Interviewer: The site on this RelE family toxin mixes exposed hydrophobic side chains with charged groups and open backbone. How can a nanobody cover the greasy parts while giving the polar ones partners to replace water?

The target sequence is: MEALFEAAFLKAVRKHAAIRKLVQKKVDMIIEDPVAVGEPLKGNWQGFYSCPVKRNFIIIYLYCDVCRKKGDDVVVACSDCERNQDHTIKFVLLAPHDKAYGK

The starting nanobody is: QVQLQESGGGLVQPGSSLRLSCAASGFNFERYWMHWVRQAPGKGPEWVSIIIGRGGAANYATSVKGRFSISRDNPSKTLYLQMNSLRPEDSAVYYCARGGTGRYLDDDEDRAYDYRGQGTQVTVSS

Predicted starting complex, target first:
């Protein structure tokens, strides 16, 4: 399984250094089983998954295999989708819970 | 050749609005996630906002959420940032940036962007 990190995710991890170890542990769990660990998002975030980190934050990510298989890649429109073969996870955002993706 | 050209900056008073534009050329614009990043004098770059390729999903830094709105027009290959209720703390050079990725959790986020424009100056001062 290969991991890619968007610039916004990297910036957020640097900003929230106090939870960096917890974020790393969740990243490792997602890499091992991306479908079981997170929940698929809906609406404007169709094609993305979310996974909580403590009560305060969520990780937003893509599992490229499922994204292509479900046809979500057309809406998500990753520039590197052709280069990202199977077994690739893209970590997109680390954001405060509720405000980014709830309702 | 890839080019990003920001415009729409200026000198305004607190509480004002500005709309920044970023004209893109030389690449398949609708296939790239786009960002706004800003840099104030003596500070490192600060991520402001992201929008995905089709424009359905967007997110914002906490410091600007509720005041700024990112949008894109894929046919005209243009990215926008609507900035409302401007504050002196928003004074910076604003850059649009083409998305990219790093391979490690501790990578420098500035090196994860593929390309950046030359920026447009926003100054909020009484």
């Amino acid at each position: 399984m290969e991991a890619l990190f968007e610039a916004a995710f990297l910036k957020a991890v640097r900003k929230h250094a106090a939870i960096r170890k917890l974020v790393q542990k969740k990243v490792d769990m997602i890499i091992e089983d991306p479908v079981a660990v997170g929940e698929p998002l809906k609406g404007n975030w169709q094609g993305f998954y979310s996974c909580p980190v403590k009560r305060n934050f969520i990780i937003i990510y893509l599992y490229c295999d499922v994204c292509r298989k479900k046809g979500d890649d057309v809406v998500v429109a990753c520039s590197d989708c052709e280069r990202n073969q199977d077994h690739t996870i893209k970590f997109v955002l680390l954001a405060p819970h509720d405000k980014a993706y709830g309702k | 050749q890839v080019q990003l050209q920001e415009s729409g900056g200026g000198l305004v008073q607190p509480g004002s609005s500005l709309r920044l534009s970023c004209a893109a050329s030389g690449f398949n614009f609708e296939r790239y996630w786009m960002h706004w990043v800003r840099q104030a004098p003596g500070k490192g770059p600060e991520w402001v906002s992201i929008i995905i390729g089709r424009g359905g999903a967007a997110n914002y830094a906490t410091s600007v959420k509720g005041r700024f709105s990112i949008s894109r027009d894929n046919p005209s290959k243009t990215l926008y940032l609507q900035m409302n209720s401007l504050r002196p703390e928003d004074s910076a050079v604003y850059y649009c940036a083409r998305g990219g990725t790093g391979r490690y959790l501790d990578d420098d986020e500035d090196r994860a962007y593929d390309y950046r424009g030359q920026g447009t100056q926003v100054t909020v001062s009484s």

Designer: We can compare edits, each made on the best design so far. All structures are computed, and each outcome reflects a calculated assessment of the interface, not a measurement. Numbering is sequential along each chain, without an antibody scheme.

Interviewer: The first trial is Y104L/L105N, in CDR3. Y104 grazes target F5 and L10, while L105 rests against target F5, F9, V13 and Q24. What happens?

Designer: The modelled interface deteriorates. Neither new residue holds a steady contact, and hydrogen bonds to target K11 and V74 disappear elsewhere. Asparagine is probably a poor match for that largely hydrophobic patch.

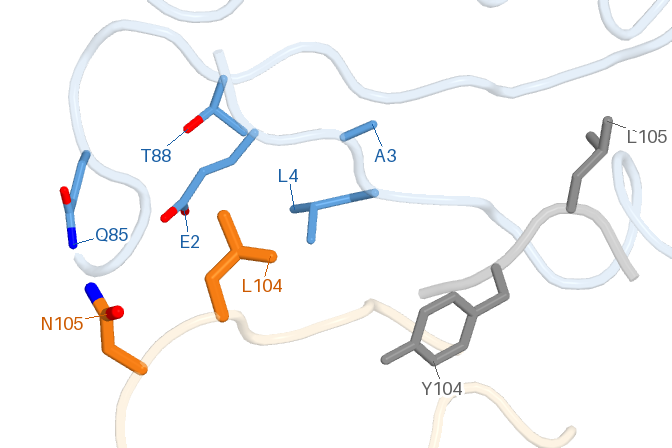
Y104L/L105N near target E2, A3 and L4, with the old binder overlaid on the new pose, old side chains gray, new ones orange and target residues blue. Only one of the repeated predictions is pictured each time, with dashes for its possible hydrogen bonds; the discussion ignores those that don't recur across predictions.

Interviewer: What about R31L/Y113I? R31 in CDR1 shares a backbone hydrogen bond with target S79, and Y113 in CDR3 touches target A7.

Designer: It scores far below the start. The binder cannot be placed reliably, so there are no contacts to explain why.

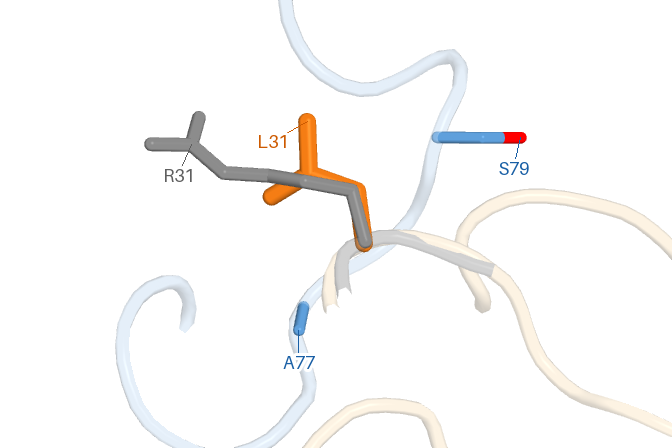
R31L near target A77 and S79, with the variant overlaid on the earlier pose.

Interviewer: And G102L/E109D, in CDR3? G102 pairs with the backbone of target F5. E109 touches target A7, L10, K11 and R14, forming salt bridges with the latter two.

Designer: Predicted affinity rises, and both edits carry forward. L102 keeps the backbone bond and reaches target L10, while D109 retains both salt bridges. Binder D108 gains one to target R14. Extra hydrophobic burial with charge pairing intact may explain the gain.

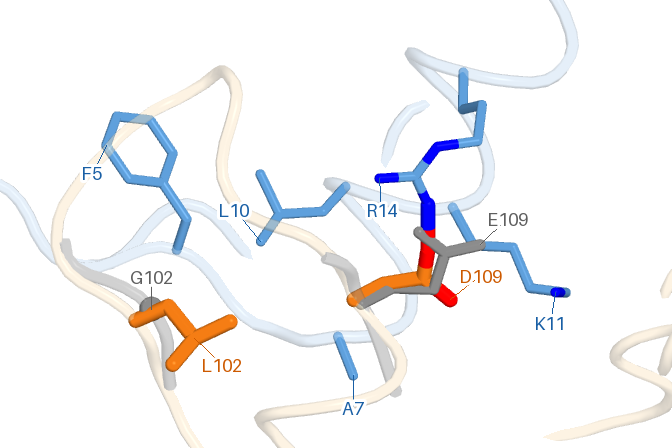
G102L/E109D with target F5, A7, L10, K11 and R14.

Interviewer: W33Y/L105F changes the leucine on the target's F5/F9 patch, and a CDR1 tryptophan that contacts target E6, F48, L62, V76, C78, K90 and V92. How does it fare?

Designer: The calculation strongly disfavors it. F105 reaches more of the target, but Y33 keeps only E6, C78 and V92 and lacks tryptophan's hydrogen bond to the target V76 backbone. The smaller ring likely underfills that site, though neither edit is tested alone.

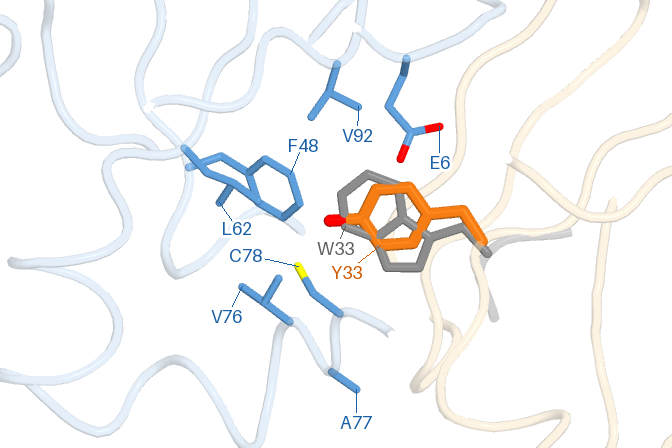
W33Y among target E6, F48, L62, V76, C78 and V92.

Interviewer: In R103K/Y113F, the CDR3 arginine forms a salt bridge with target E2, and the tyrosine lies against target A7. What follows?

Designer: The modelled interface improves, making this the best design so far. K103 loses the bridge and only skims the target strand, while F113 touches target K11 as well as A7. That bridge seems dispensable, and the ring may sit better without its hydroxyl.

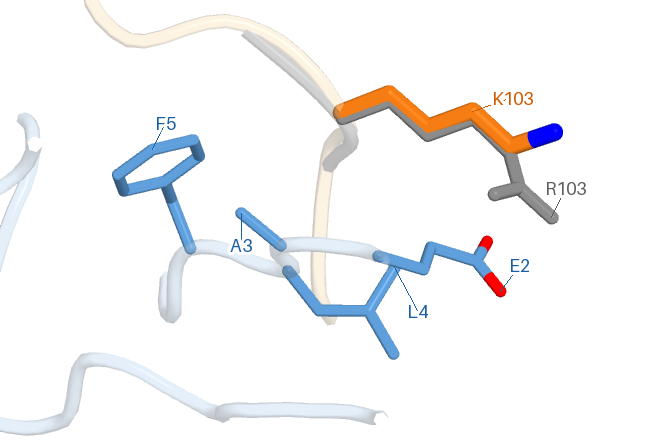
R103K beside target E2, A3, L4 and F5.

Interviewer: How about H35W/Y104F? H35 in CDR1 lightly touches target E6 and A8, and Y104 still grazes target F5 and L10.

Designer: Predicted affinity falls sharply. W35 presses against E6 and A8, and F104 stays peripheral, but backbone hydrogen bonds from the binder to target N44 and A7 vanish. The bulky indole may displace neighboring loops.

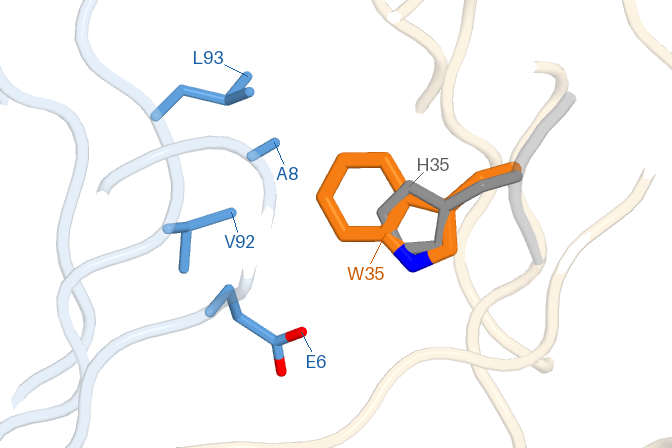
H35W with target E6, A8, V92 and L93.

Interviewer: E30V/H35F changes that same histidine and a CDR1 glutamate that just brushes target A77. What is the result?

Designer: It scores far below the best design so far. Both new residues make only faint contact, while binder W47 loses target A8 and L93. Phenylalanine may unsettle its neighbors, and it offers target E6 no hydrogen bond.

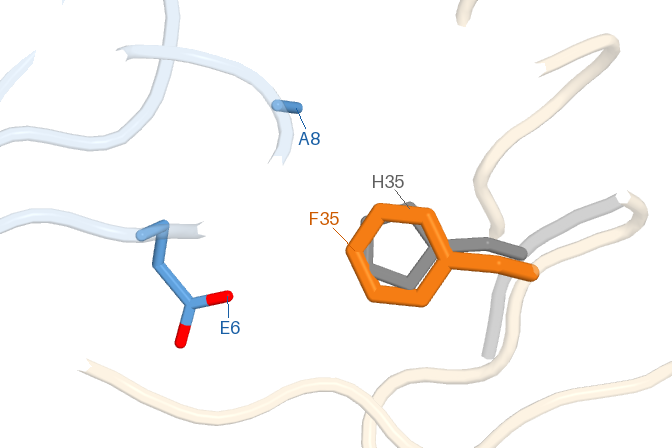
H35F beside target E6 and A8.

Interviewer: And R54Y/D109Y? R54 in CDR2 hydrogen-bonds to the target V74 backbone and leans on V75. D109 pairs with target K11 and R14.

Designer: The calculation disfavors it. Y54 makes a backbone bond with target V75 and touches A77, but loses the V74 bond. Y109 lies along the target helix without either salt bridge. Aromatic contact apparently fails to repay those polar losses.

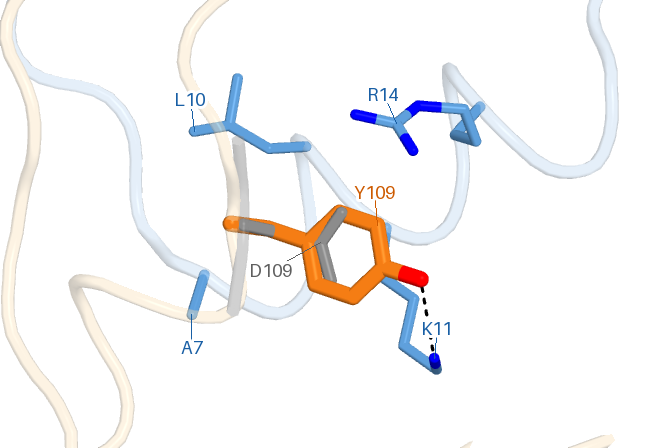
D109Y against target A7, L10, K11 and R14.

Interviewer: G99P/Y104F alters two CDR3 residues with little contact, G99 near target E6 and Y104 near target F5 and L10. What comes of it?

Designer: It is predicted to be very damaging. P99 grazes target A7, F104 stays marginal, and binder T101 loses target L4 and K90. Proline may restrict a backbone shape the loop needs.

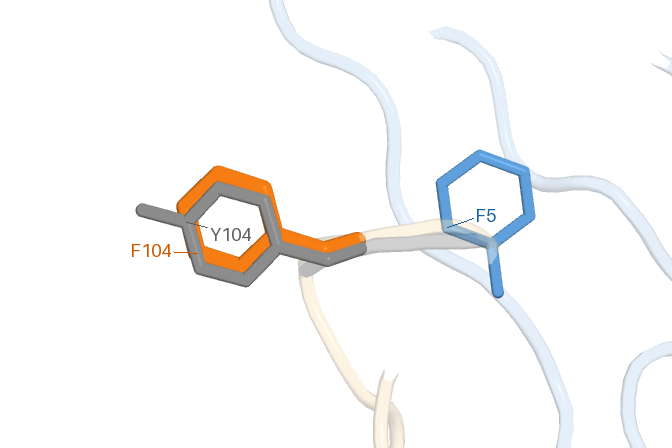
Y104F near target F5.

Interviewer: What of I52V/L105Q? I52 in CDR2 meets target F48, and L105 covers target F5, F9, V13 and Q24.

Designer: The modelled interface deteriorates greatly. V52 still meets F48. Q105 keeps F5 and hydrogen-bonds to Q24, but gives up F9 and V13, suggesting that a polar bond is a poor exchange for hydrophobic coverage here.

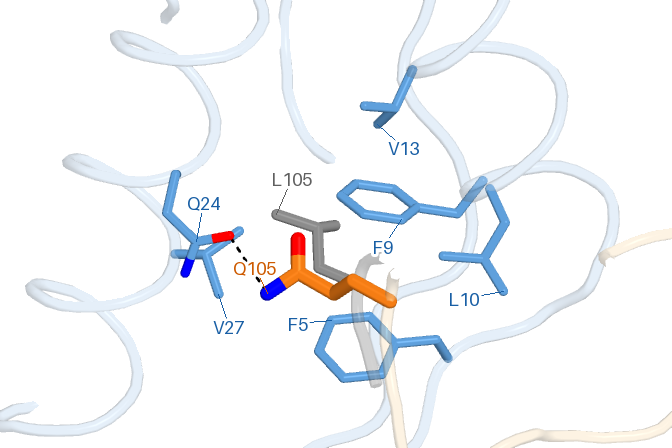
L105Q with target F5, F9, V13 and Q24.

Interviewer: R54F/L105N replaces that leucine along with the arginine beside target V74 and V75. How does it compare?

Designer: It scores far below the best design so far, and no dependable binding arrangement emerges. Losing both arginine's hydrogen bond and leucine's nonpolar surface is a plausible cause, but contacts cannot confirm it.

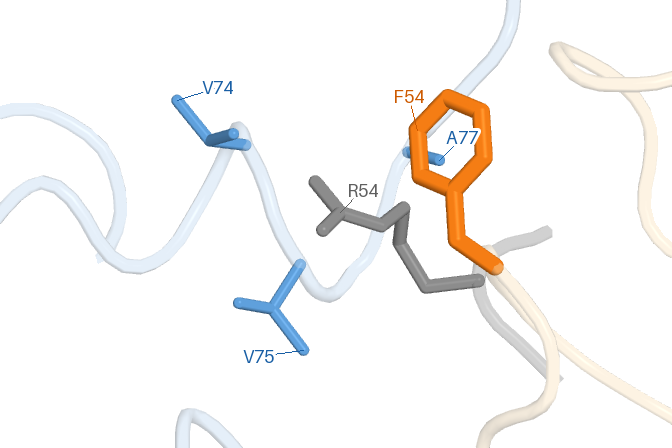
R54F near target V74, V75 and A77.

Interviewer: And R54I/K103F, changing the same arginine and the lysine that skims target E2 through F5?

Designer: This pair is strongly disfavored by the calculation. The binder's placement is again uncertain, leaving the cause unresolved.

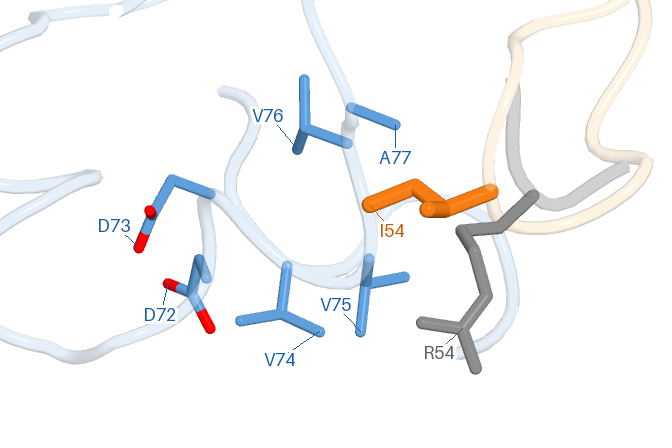
R54I near target V74, V75 and A77, with the variant overlaid on the earlier pose.

Interviewer: In A58V/T101V, binder A58 in CDR2 brushes target W45 and Y101. Binder T101 in CDR3 sits against target L4, F5, E6 and K90. What happens?

Designer: The pair is predicted to be advantageous and carries forward. V58 only grazes W45, V101 keeps threonine's partners, and binder H35 now hydrogen-bonds to target E6 and contacts A8. Exchanging threonine's hydroxyl for a methyl may suit the strand surface, although either edit could contribute.

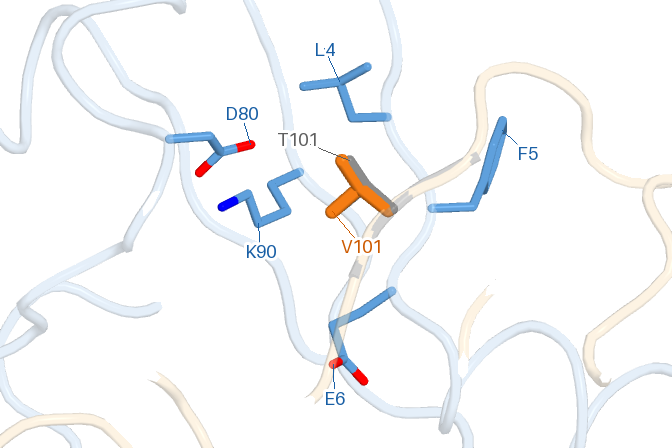
T101V with target L4, F5, E6 and K90.

Interviewer: What about G53D/D107L? G53 in CDR2 lightly touches target V75 through A77, and D107 in CDR3 grazes target L10 and R14.

Designer: Predicted affinity falls steeply. L107 reaches target V13 and R20, but D53 makes little contact, and binder H35 loses its hold on target E6 and A8. Replacing glycine with a charged side chain may shift how the binder sits.

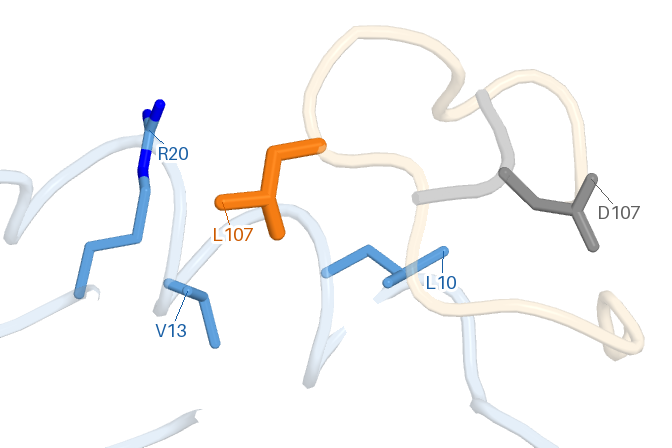
D107L near target L10, V13 and R20, with the old binder overlaid on the new pose.

Interviewer: And G56S/G99P? The backbone of G56 in CDR2 hydrogen-bonds to target N44, while G99 skims target E6.

Designer: The modelled interface deteriorates markedly. S56 bonds to the N44 backbone and P99 brushes target A7, but binder H35 loses target E6 and A8, and binder V101 loses target F5. Proline is again a suspect, though never isolated.

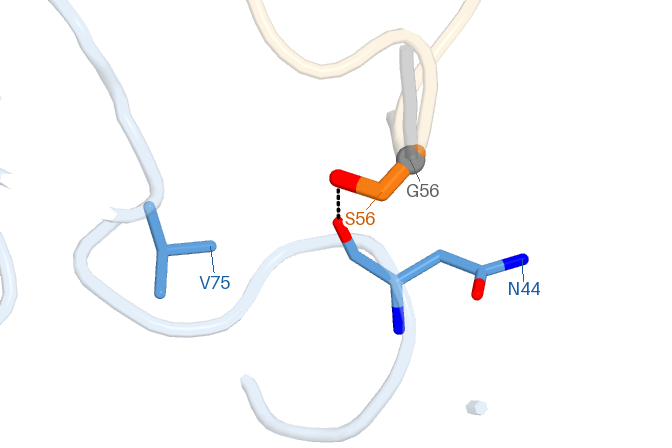
G56S beside target N44 and V75.

Interviewer: How does R31K/I52F do? R31 now touches target A77 and bonds to the backbones of C78 and S79. I52 contacts target W45, F48 and V76.

Designer: It scores below the best design so far. K31 retains S79 but loses A77 and C78, while F52 loses V76. Arginine's reach and isoleucine's shape probably fit these surfaces more closely.

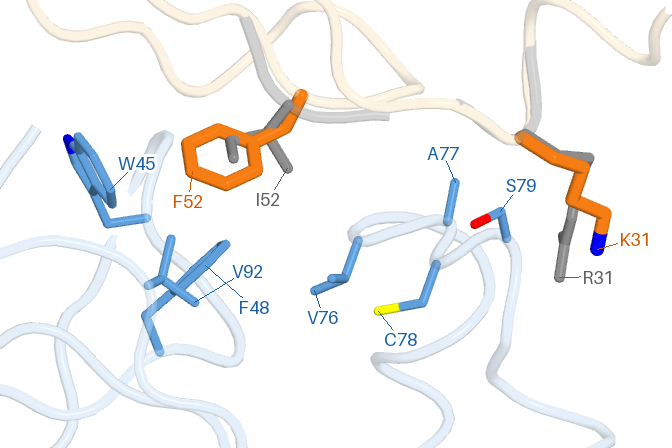
R31K/I52F with target W45, F48, V76, A77, C78 and S79.

Interviewer: R31Q/H35Y changes that arginine and the histidine now engaging target E6 and A8. What is predicted?

Designer: A large fall in affinity. Q31 keeps only the backbone bond to target S79. Y35 hydrogen-bonds to both E6 and A8, yet binder R54, V101 and F113 each lose a contact. A larger ring may gain locally at its neighbors' expense.

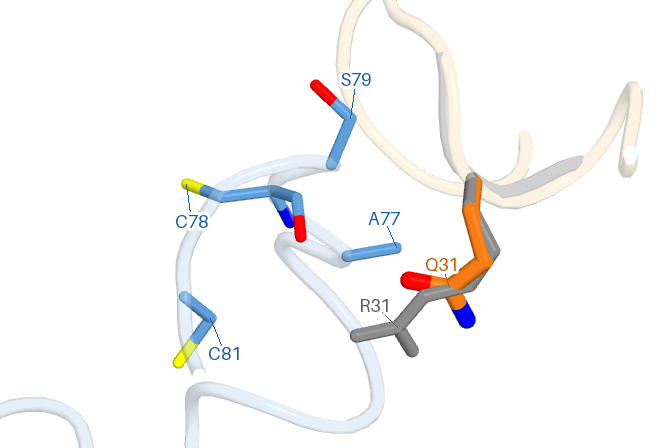
R31Q near target A77, C78, S79 and C81.

Interviewer: And L102V/L105V? L102 bonds to the target F5 backbone and touches L10, while L105 spans target F5, F9, V13 and Q24.

Designer: The calculation disfavors it. V102 keeps the backbone bond but loses L10, and V105 touches L10 in place of leucine's patch. Valine seems too short to cover the same ground.

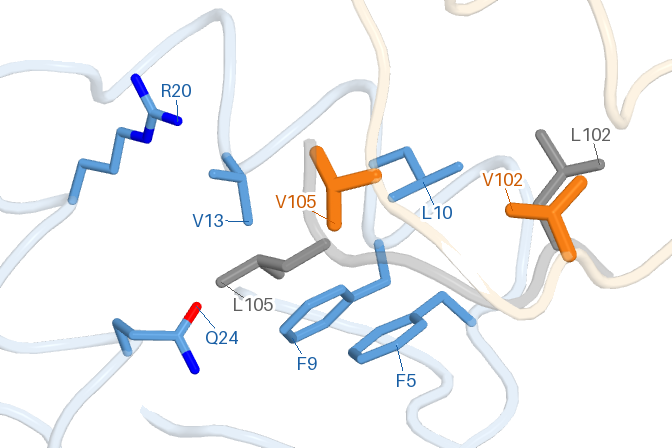
L102V/L105V with target F5, F9, L10, V13 and Q24.

Interviewer: Which design comes out best overall?

Designer: The one carrying A58V/T101V/G102L/R103K/E109D/Y113F. It scores far above the start, and its interface is predicted with confidence.

Its sequence is: QVQLQESGGGLVQPGSSLRLSCAASGFNFERYWMHWVRQAPGKGPEWVSIIIGRGGAVNYATSVKGRFSISRDNPSKTLYLQMNSLRPEDSAVYYCARGGVLKYLDDDDDRAFDYRGQGTQVTVSS

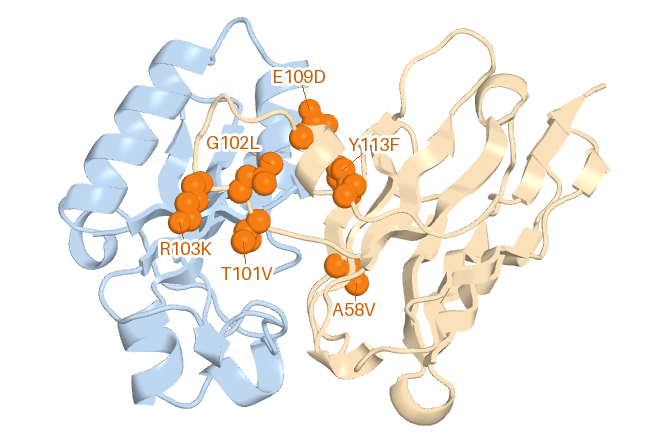
The final complex, with the target pale blue, the binder pale orange and side chains that differ from the start as orange spheres.

Interviewer: So what does this target want from a binder?

Designer: The edits come in pairs, so individual preferences are inferences. The predictions favor tryptophan at binder position 33, filling the site around target F48, V76 and V92. They favor a nonpolar face on CDR3, with valine at 101, leucine at 102 and 105, and phenylalanine at 113, supported by backbone bonds to target F5 and A7.

Around that core, they favor aspartates at binder 108 and 109 facing the target's K11/R14 patch, arginines at 31 and 54 bonding to target backbone, isoleucine at 52, and a compact histidine at 35 beside target E6.

They argue against larger rings at binder 35, proline at 99, a smaller ring at 33, losing the charge at 109, and polar or shorter residues at 105. Added local contact is often disfavored when it comes with lost hydrogen bonds elsewhere.